The target is a NifB/NifX family molybdenum-iron cluster-binding protein from Cetobacterium sp. Its binding site combines several loops with strand residues and a stretch of helix, and the binder is a 119-residue nanobody.

Target sequence: MKSLRIACPTNDGIILDSQFYGCKNFKVFVVENNKLVDTYLLTPPVYEHGKMPEFLVAEKINIVISGPIGEATLNFLKQHKVELFYGLEGVMVDLIRLYLIHDLKSIGEPYNHKNYKEYIK

Starting nanobody sequence: EVQLVESGGGLVQPGRSLTLSCAASGFSVIGESLGWYRQAPGKQRELVAAIDIFGTFYADSVKGRFTISRDNAKNSIYLQMNSLRPEDTALYYCARFVQLSATGYNIYWGQGTQVTVSS

The predicted pose of the binder on its target:
């Protein structure tokens, strides 16, 4: 059975961080047979343009759940067959539960070069 | 009514230990995302430790010294604080994290218990 790795940005291990690029960690949820079987933390590299999505691909992440996201990151992850759920907020475990029952969907639109400062600190 | 009631705070000397308790009522702690936060005077409230159905999480400043645990029979969570330091002095809050929708959540707070670490 296929193992899925779902990454969520976080600073406290419970709440989904609104800052995809500035998060302290990604908490990775490991799903097998539609059940959550493990979690672990990834420490992302120091921010450098484009490196965060590459890092996640290199770590074999299959799915990303995040808050606001940029158009470039969305496109990069899509090109590498990483599914992305964006515009979300809340308790990561509960967002994973929504994913497992096929009830999770992205909210809103990706930001771009004209409005990115409204979303990035 | 949902309530979180902290207890176990007090004045202790550096290097000593203290156990905080948080009794929950109006909901079961089983399967819930719960945690301890603290706030020192003039500082922002910060996460200390958290527990959910799959494990625990600790702030770097307390790793190896503090342990969060859950007792389902007593419907409570605990914070075992060892090797206390003056910088651990704070008001400690129990917190419950509840997802309300795909985009909304709430944090329910207790009233807090004071921990003072001083010679």
């Amino acid at each position: 059975m296929k193992s899925l790795r779902i990454a969520c940005p976080t600073n406290d291990g419970i709440i989904l961080d609104s800052q995809f690029y500035g998060c302290k960690n990604f908490k990775v949820f490991v799903v097998e047979n539609n059940k959550l079987v493990d979690t672990y933390l990834l420490t992302p590299p120091v921010y450098e343009h484009g490196k965060m999505p590459e890092f996640l691909v290199a770590e074999k992440i299959n799915i990303v759940i995040s808050g606001p996201i940029g158009e470039a990151t969305l496109n990069f992850l899509k090109q590498h067959k990483v599914e992305l759920f964006y515009g979300l907020e809340g308790v990561m475990v509960d967002l994973i539960r929504l994913y497992l029952i096929h009830d999770l969907k992205s909210i809103g639109e990706p930001y771009n070069h004209k409005n990115y400062k409204e979303y990035i600190k | 009514e949902v309530q979180l009631v902290e207890s176990g705070g007090g004045l202790v000397q550096p290097g000593r230990s203290l156990t905080l308790s948080c009794a929950a009522s109006g909901f079961s702690v089983i399967g819930e995302s719960l945690g301890w936060y603290r706030q020192a005077p003039g500082k922002q409230r910060e996460l200390v430790a958290a527990i959910d159905i799959f494990g625990t999480f600790y702030a770097d400043s307390v790793k190896g010294r503090f342990t969060i645990s859950r007792d389902n029979a007593k419907n409570s969570i605990y914070l075992q604080m060892n090797s206390l330091r003056p910088e651990d002095t704070a008001l400690y809050y129990c917190a419950r994290f509840v997802q309300l929708s795909a985009t909304g959540y709430n944090i329910y707070w207790g009233q807090g218990t004071q921990v003072t670490v001083s010679s």

All structures and effects on binding reported here come from computation, not from experiment. Residues are numbered sequentially along each chain, not by an antibody scheme. Each candidate is made from, and compared with, the reference, meaning the best design so far.

## Candidate 1: F54Y

Binder F54, in CDR2, rests against target L36 and V93. F54Y is flagged as probably indistinguishable from the reference in predicted binding. Tyrosine keeps both contacts and adds target T39 to no evident benefit, so the swap is not kept.

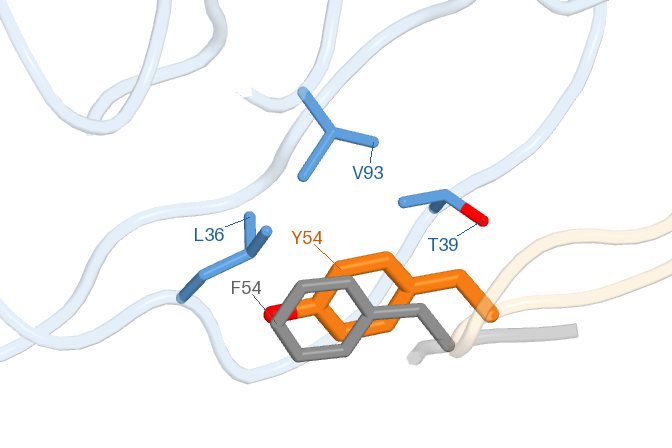
F54Y beside target L36, T39 and V93, with the old side chain gray, the new one orange and target residues blue. Dashes in these pictures mark polar contacts in a single prediction; the text counts only contacts that most of the models share.

## Candidate 2: T103V

Binder T103, in CDR3, touches target I107. The computed verdict on T103V is inconsequential. Valine, similar in shape, retains that contact and adds target E89, suggesting that the hydroxyl is dispensable. The reference stands.

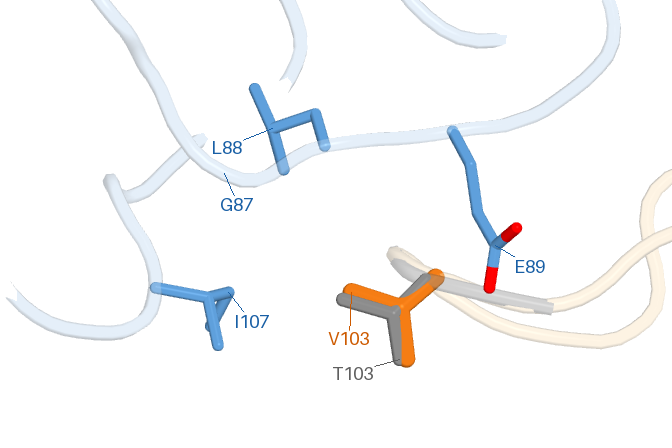
T103V with target G87, L88, E89 and I107.

## Candidate 3: D52W

Binder D52, in CDR2, forms a salt bridge with target K27 and touches V93. Owing to D52W, the modelled complex weakens. The variant cannot be placed reliably, so crowding by the indole and loss of the charge are only possible causes. D52 stays.

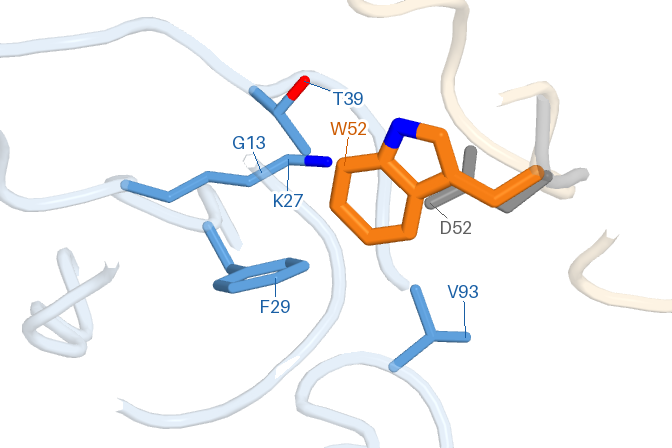
D52W overlaid on the reference pose, near target G13, K27, F29, T39 and V93.

## Candidate 4: F97N

Binder F97, in CDR3, lies against target I14 and I15. The F97N variant's predicted grip is looser than before, and the swap is dropped. Its binding geometry is uncertain, but a small polar amide is plausibly a poor cover for two isoleucines.

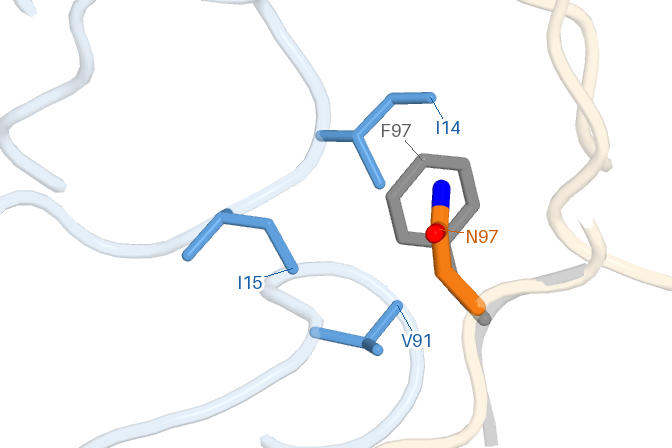
F97N overlaid on the reference pose, near target I14, I15 and V91.

## Candidate 5: F97M

F97M replaces the same ring over target I14 and I15. Predicted binding is probably on a par with the reference, although the model yields no dependable placement. Set beside asparagine, methionine hints that hydrophobicity matters more here than aromaticity. F97 remains.

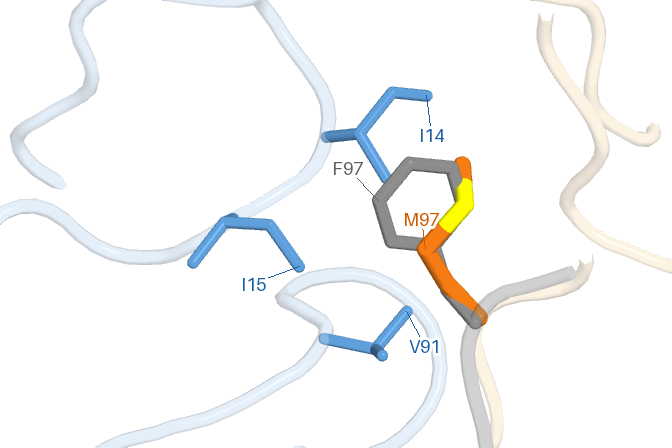
F97M with target I14, I15 and V91.

## Candidate 6: Y105F

Binder Y105, in CDR3, contacts target I15 and G90. The calculation judges Y105F inconsequential. Phenylalanine preserves both contacts and adds target E89, so the ring appears to do the work without the hydroxyl. The reference is unchanged.

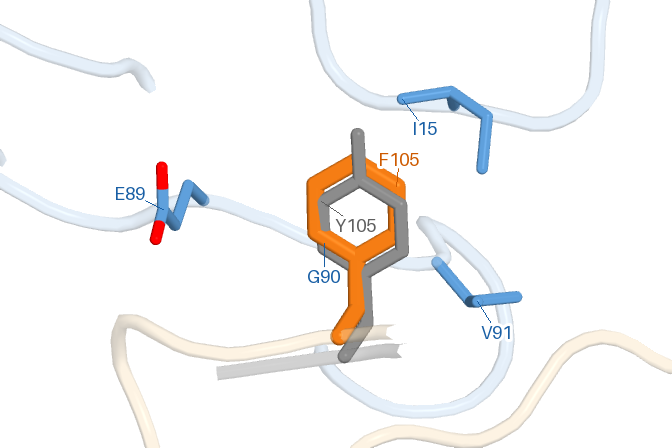
Y105F with target I15, E89, G90 and V91.

## Candidate 7: A102L

Binder A102, in CDR3, only grazes target L88, E89 and L95. Owing to A102L, the complex is predicted to strengthen greatly. Leucine nestles against target L88, K105 and I107, and its backbone hydrogen-bonds to that of target E89.

The longer side chain probably fills a hydrophobic space that alanine leaves open. The gain comes despite the loss of the salt bridge between binder D52 and target K27. This candidate becomes the reference.

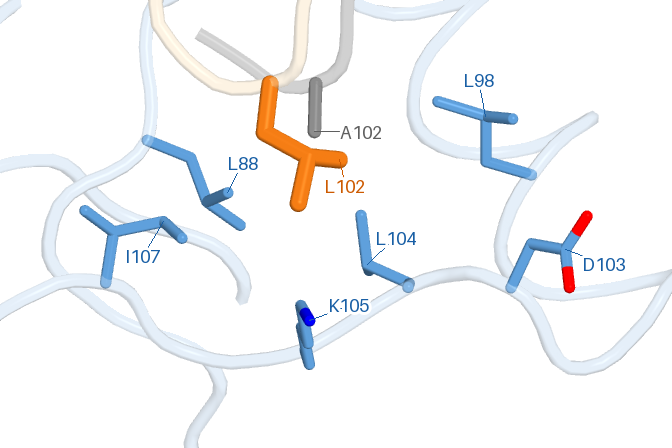
A102L among target L88, L98, D103, L104, K105 and I107.

## Candidate 8: F54I

In the new reference, binder F54 touches target L36, V93 and I96. The F54I variant's modelled grip is tighter than before, and the swap is carried forward. Isoleucine lies along target L36, V37, D38 and T39, suggesting that a branched aliphatic group fits this strand better than either aromatic ring. Nearby, binder I53 gains a contact with target V93 as binder D52 loses one.

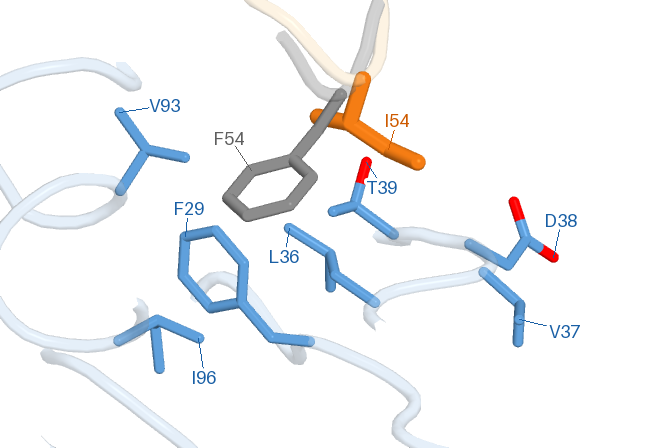
F54I with target L36 through T39, V93 and I96.

## Candidate 9: Q99K

Binder Q99, in CDR3, hydrogen-bonds to the backbone of target E89 and V91 and touches G90, D94 and L95. Q99K is flagged as probably far looser in predicted binding. No trustworthy pose emerges. Lysine cannot both donate and accept hydrogen bonds as an amide does, which may explain the loss. Q99 is retained.

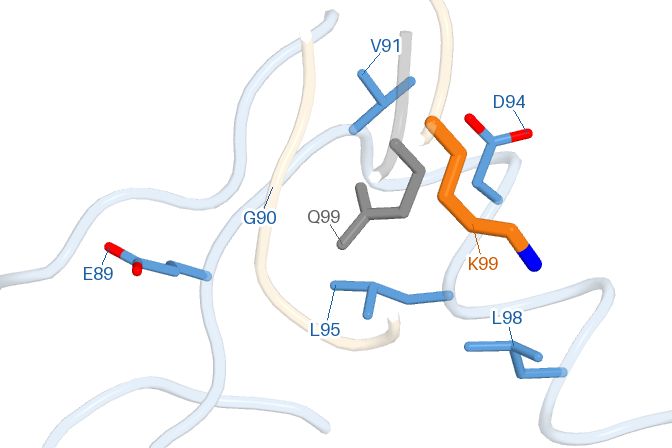
Q99K with target E89, G90, V91, D94, L95 and L98.

## Candidate 10: G31D

Binder G31, in CDR1, hydrogen-bonds through its backbone to target R97. For G31D, the computed verdict is neutral. Aspartate merely brushes the arginine, with neither the original bond nor a salt bridge, so opposite charges placed nearby need not pair. The swap is not adopted.

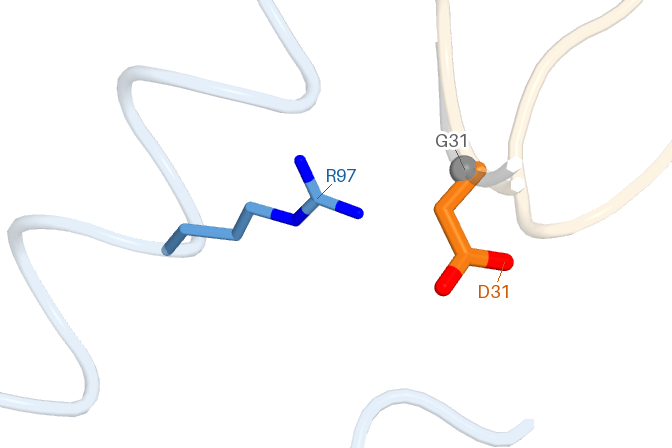
G31D beside target R97.

## Candidate 11: I53A

Binder I53, in CDR2, sits against V93 and R97 on the target helix. With I53A, the modelled complex weakens. Alanine scarcely reaches target R97, while binder I54 loses target V37 and D38, and binder F97 loses target V91. The salt bridge from binder D52 to target K27 returns without making up the difference. Isoleucine's bulk probably helps seat its neighbours, and it stays.

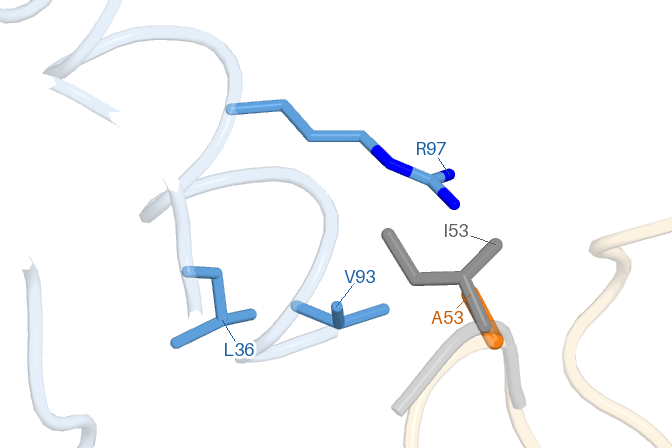
I53A with target L36, V93 and R97.

## Candidate 12: L102I

Binder L102 contacts target L88, L104, K105 and I107 and shares a backbone hydrogen bond with E89. The L102I variant's predicted grip is far looser than before. Isoleucine keeps target L88 and I107 and gains L98, but loses L104, K105 and the hydrogen bond.

Branching next to the backbone may prevent the loop from settling as it does with leucine. Neither a restored salt bridge to target K27 nor a new contact between binder Y105 and target E89 compensates, and L102 remains.

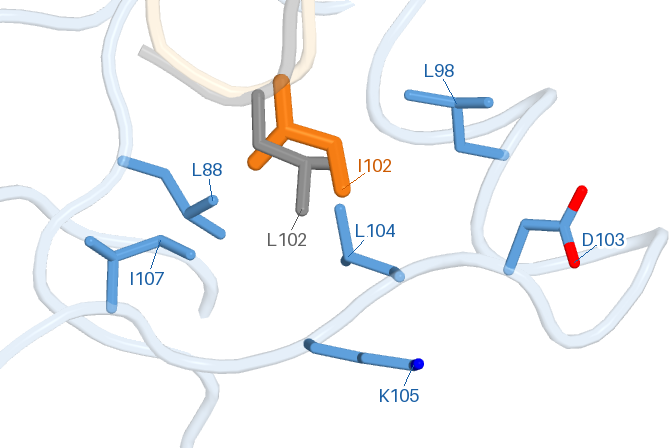
L102I among target L88, L98, D103, L104, K105 and I107.

## Candidate 13: D52I

Binder D52 now makes only glancing contact with target K27 and V93. D52I is flagged as probably much looser than the reference in computed binding, and is discarded. The variant has no reliable pose, and the sparse original contacts do not explain so large a loss. Together with D52W, it suggests that this position tolerates hydrophobic bulk poorly.

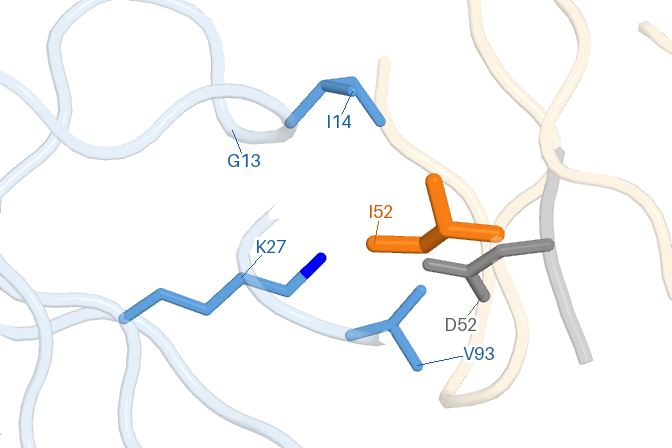
D52I overlaid on the reference pose, near target G13, I14, K27 and V93.

## Candidate 14: F57W

Binder F57, in CDR2, covers target D12 and G13. The predicted verdict on F57W is beneficial. Tryptophan keeps both contacts and adds a hydrogen bond to the backbone of target D12. The indole offers this loop an NH donor as well as a flat face, which likely accounts for the gain. This candidate becomes the reference.

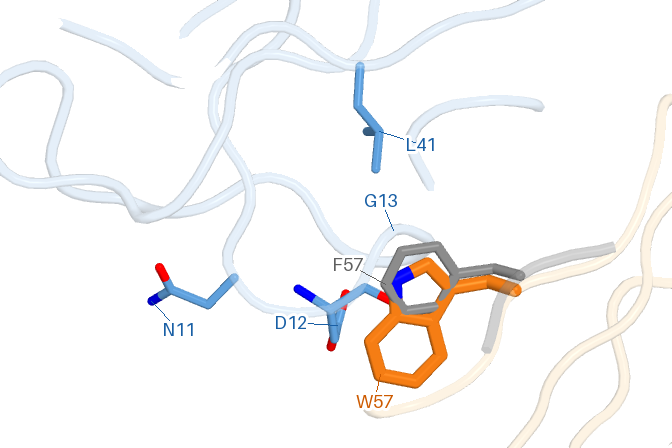
F57W with target N11, D12, G13 and L41.

## Candidate 15: T103L

Binder T103 still leans on target I107. Owing to T103L, the complex is expected to weaken. Leucine loses that contact and only skims target E89, although binder D52 regains its salt bridge. Since valine is tolerated in the starting design, a compact beta-branched residue seems to fit better. T103 stays.

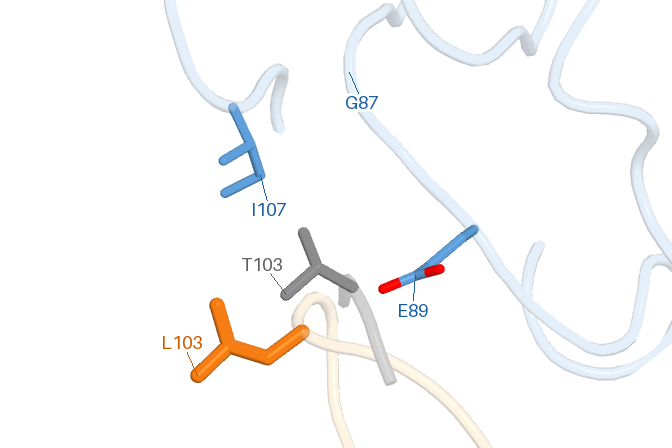
T103L with target G87, E89 and I107.

## Candidate 16: I54E

Binder I54 runs along target L36 through T39. The I54E variant's computed hold is looser than before. Glutamate keeps only target L36 and T39, while binder D52 picks up target I14. A carboxylate probably suits this partly hydrophobic strand poorly, especially near target D38. The swap is dropped.

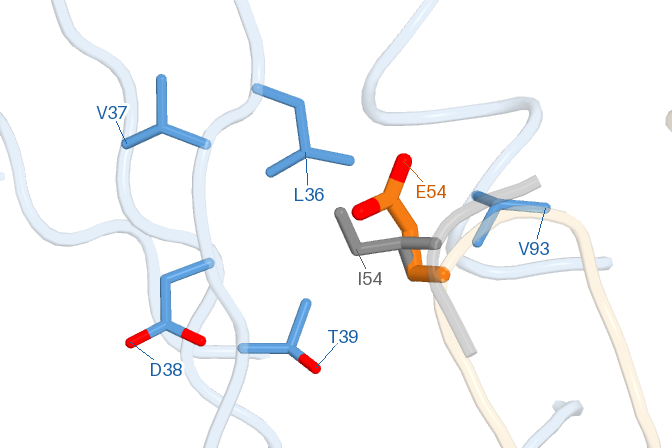
I54E with target L36, V37, D38, T39 and V93.

## Candidate 17: Y105L

Binder Y105 lies over target I15 and G90. The prediction flags Y105L as probably looser than the reference, and tyrosine is kept. Leucine touches the same two residues, so these contacts alone do not explain the result. Elsewhere, binder I54 trades target D38 for V93, and binder T103 gains target E89. Given the tolerance for phenylalanine, a flat ring may cover this surface better.

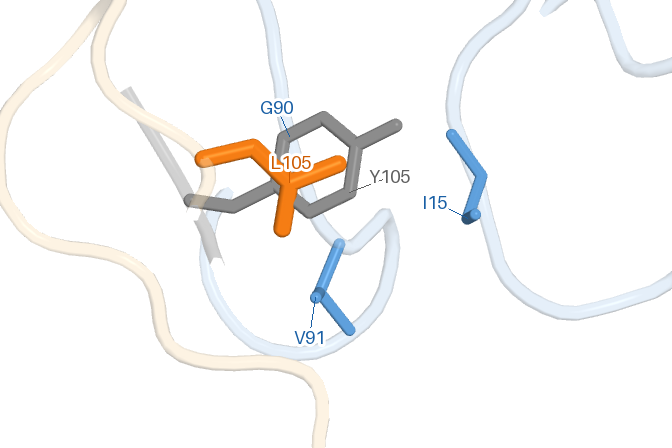
Y105L with target I15, G90 and V91.

## Final design and target preferences

The best design is candidate 14, carrying F54I+F57W+A102L. It is predicted to bind far better than the start, and its interface is modelled with confidence.

Final nanobody sequence: EVQLVESGGGLVQPGRSLTLSCAASGFSVIGESLGWYRQAPGKQRELVAAIDIIGTWYADSVKGRFTISRDNAKNSIYLQMNSLRPEDTALYYCARFVQLSLTGYNIYWGQGTQVTVSS

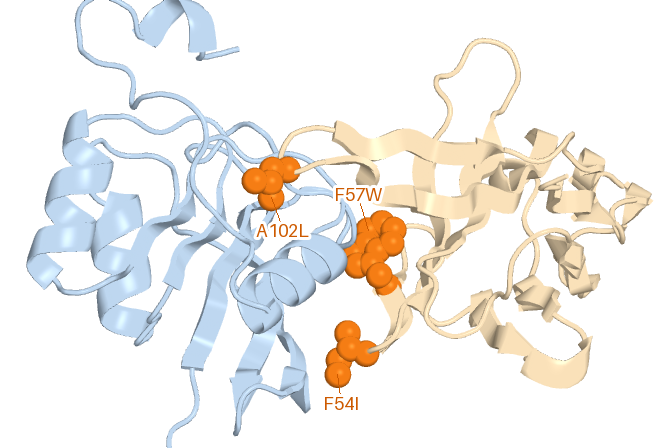
The whole final complex, with the target pale blue, the binder pale orange and side chains that differ from the start as orange spheres.

In CDR3, the predictions favor leucine at binder position 102, against target L88, L104, K105 and I107, and glutamine at 99, bonded to the target backbone. Around these, they favor a hydrophobic residue at binder position 97, a small beta-branched one at 103 and an aromatic ring at 105.

In CDR2, they favor aspartate at 52, isoleucine at 53 against the target helix, isoleucine at 54 along the strand, and tryptophan at 57 over target D12 and G13. Binder framework residues L47, A50 and D60 meet target D12, I14 and K24, respectively, but their importance is untested.

The largest predicted penalties come from isoleucine at binder position 52 or 102 and lysine at 99. The predictions also disfavor tryptophan at 52, alanine at 53, glutamate at 54, asparagine at 97, and leucine at 103 or 105. Overall, they favor closely fitted hydrophobic shapes and hydrogen bonds to the target backbone over added charge.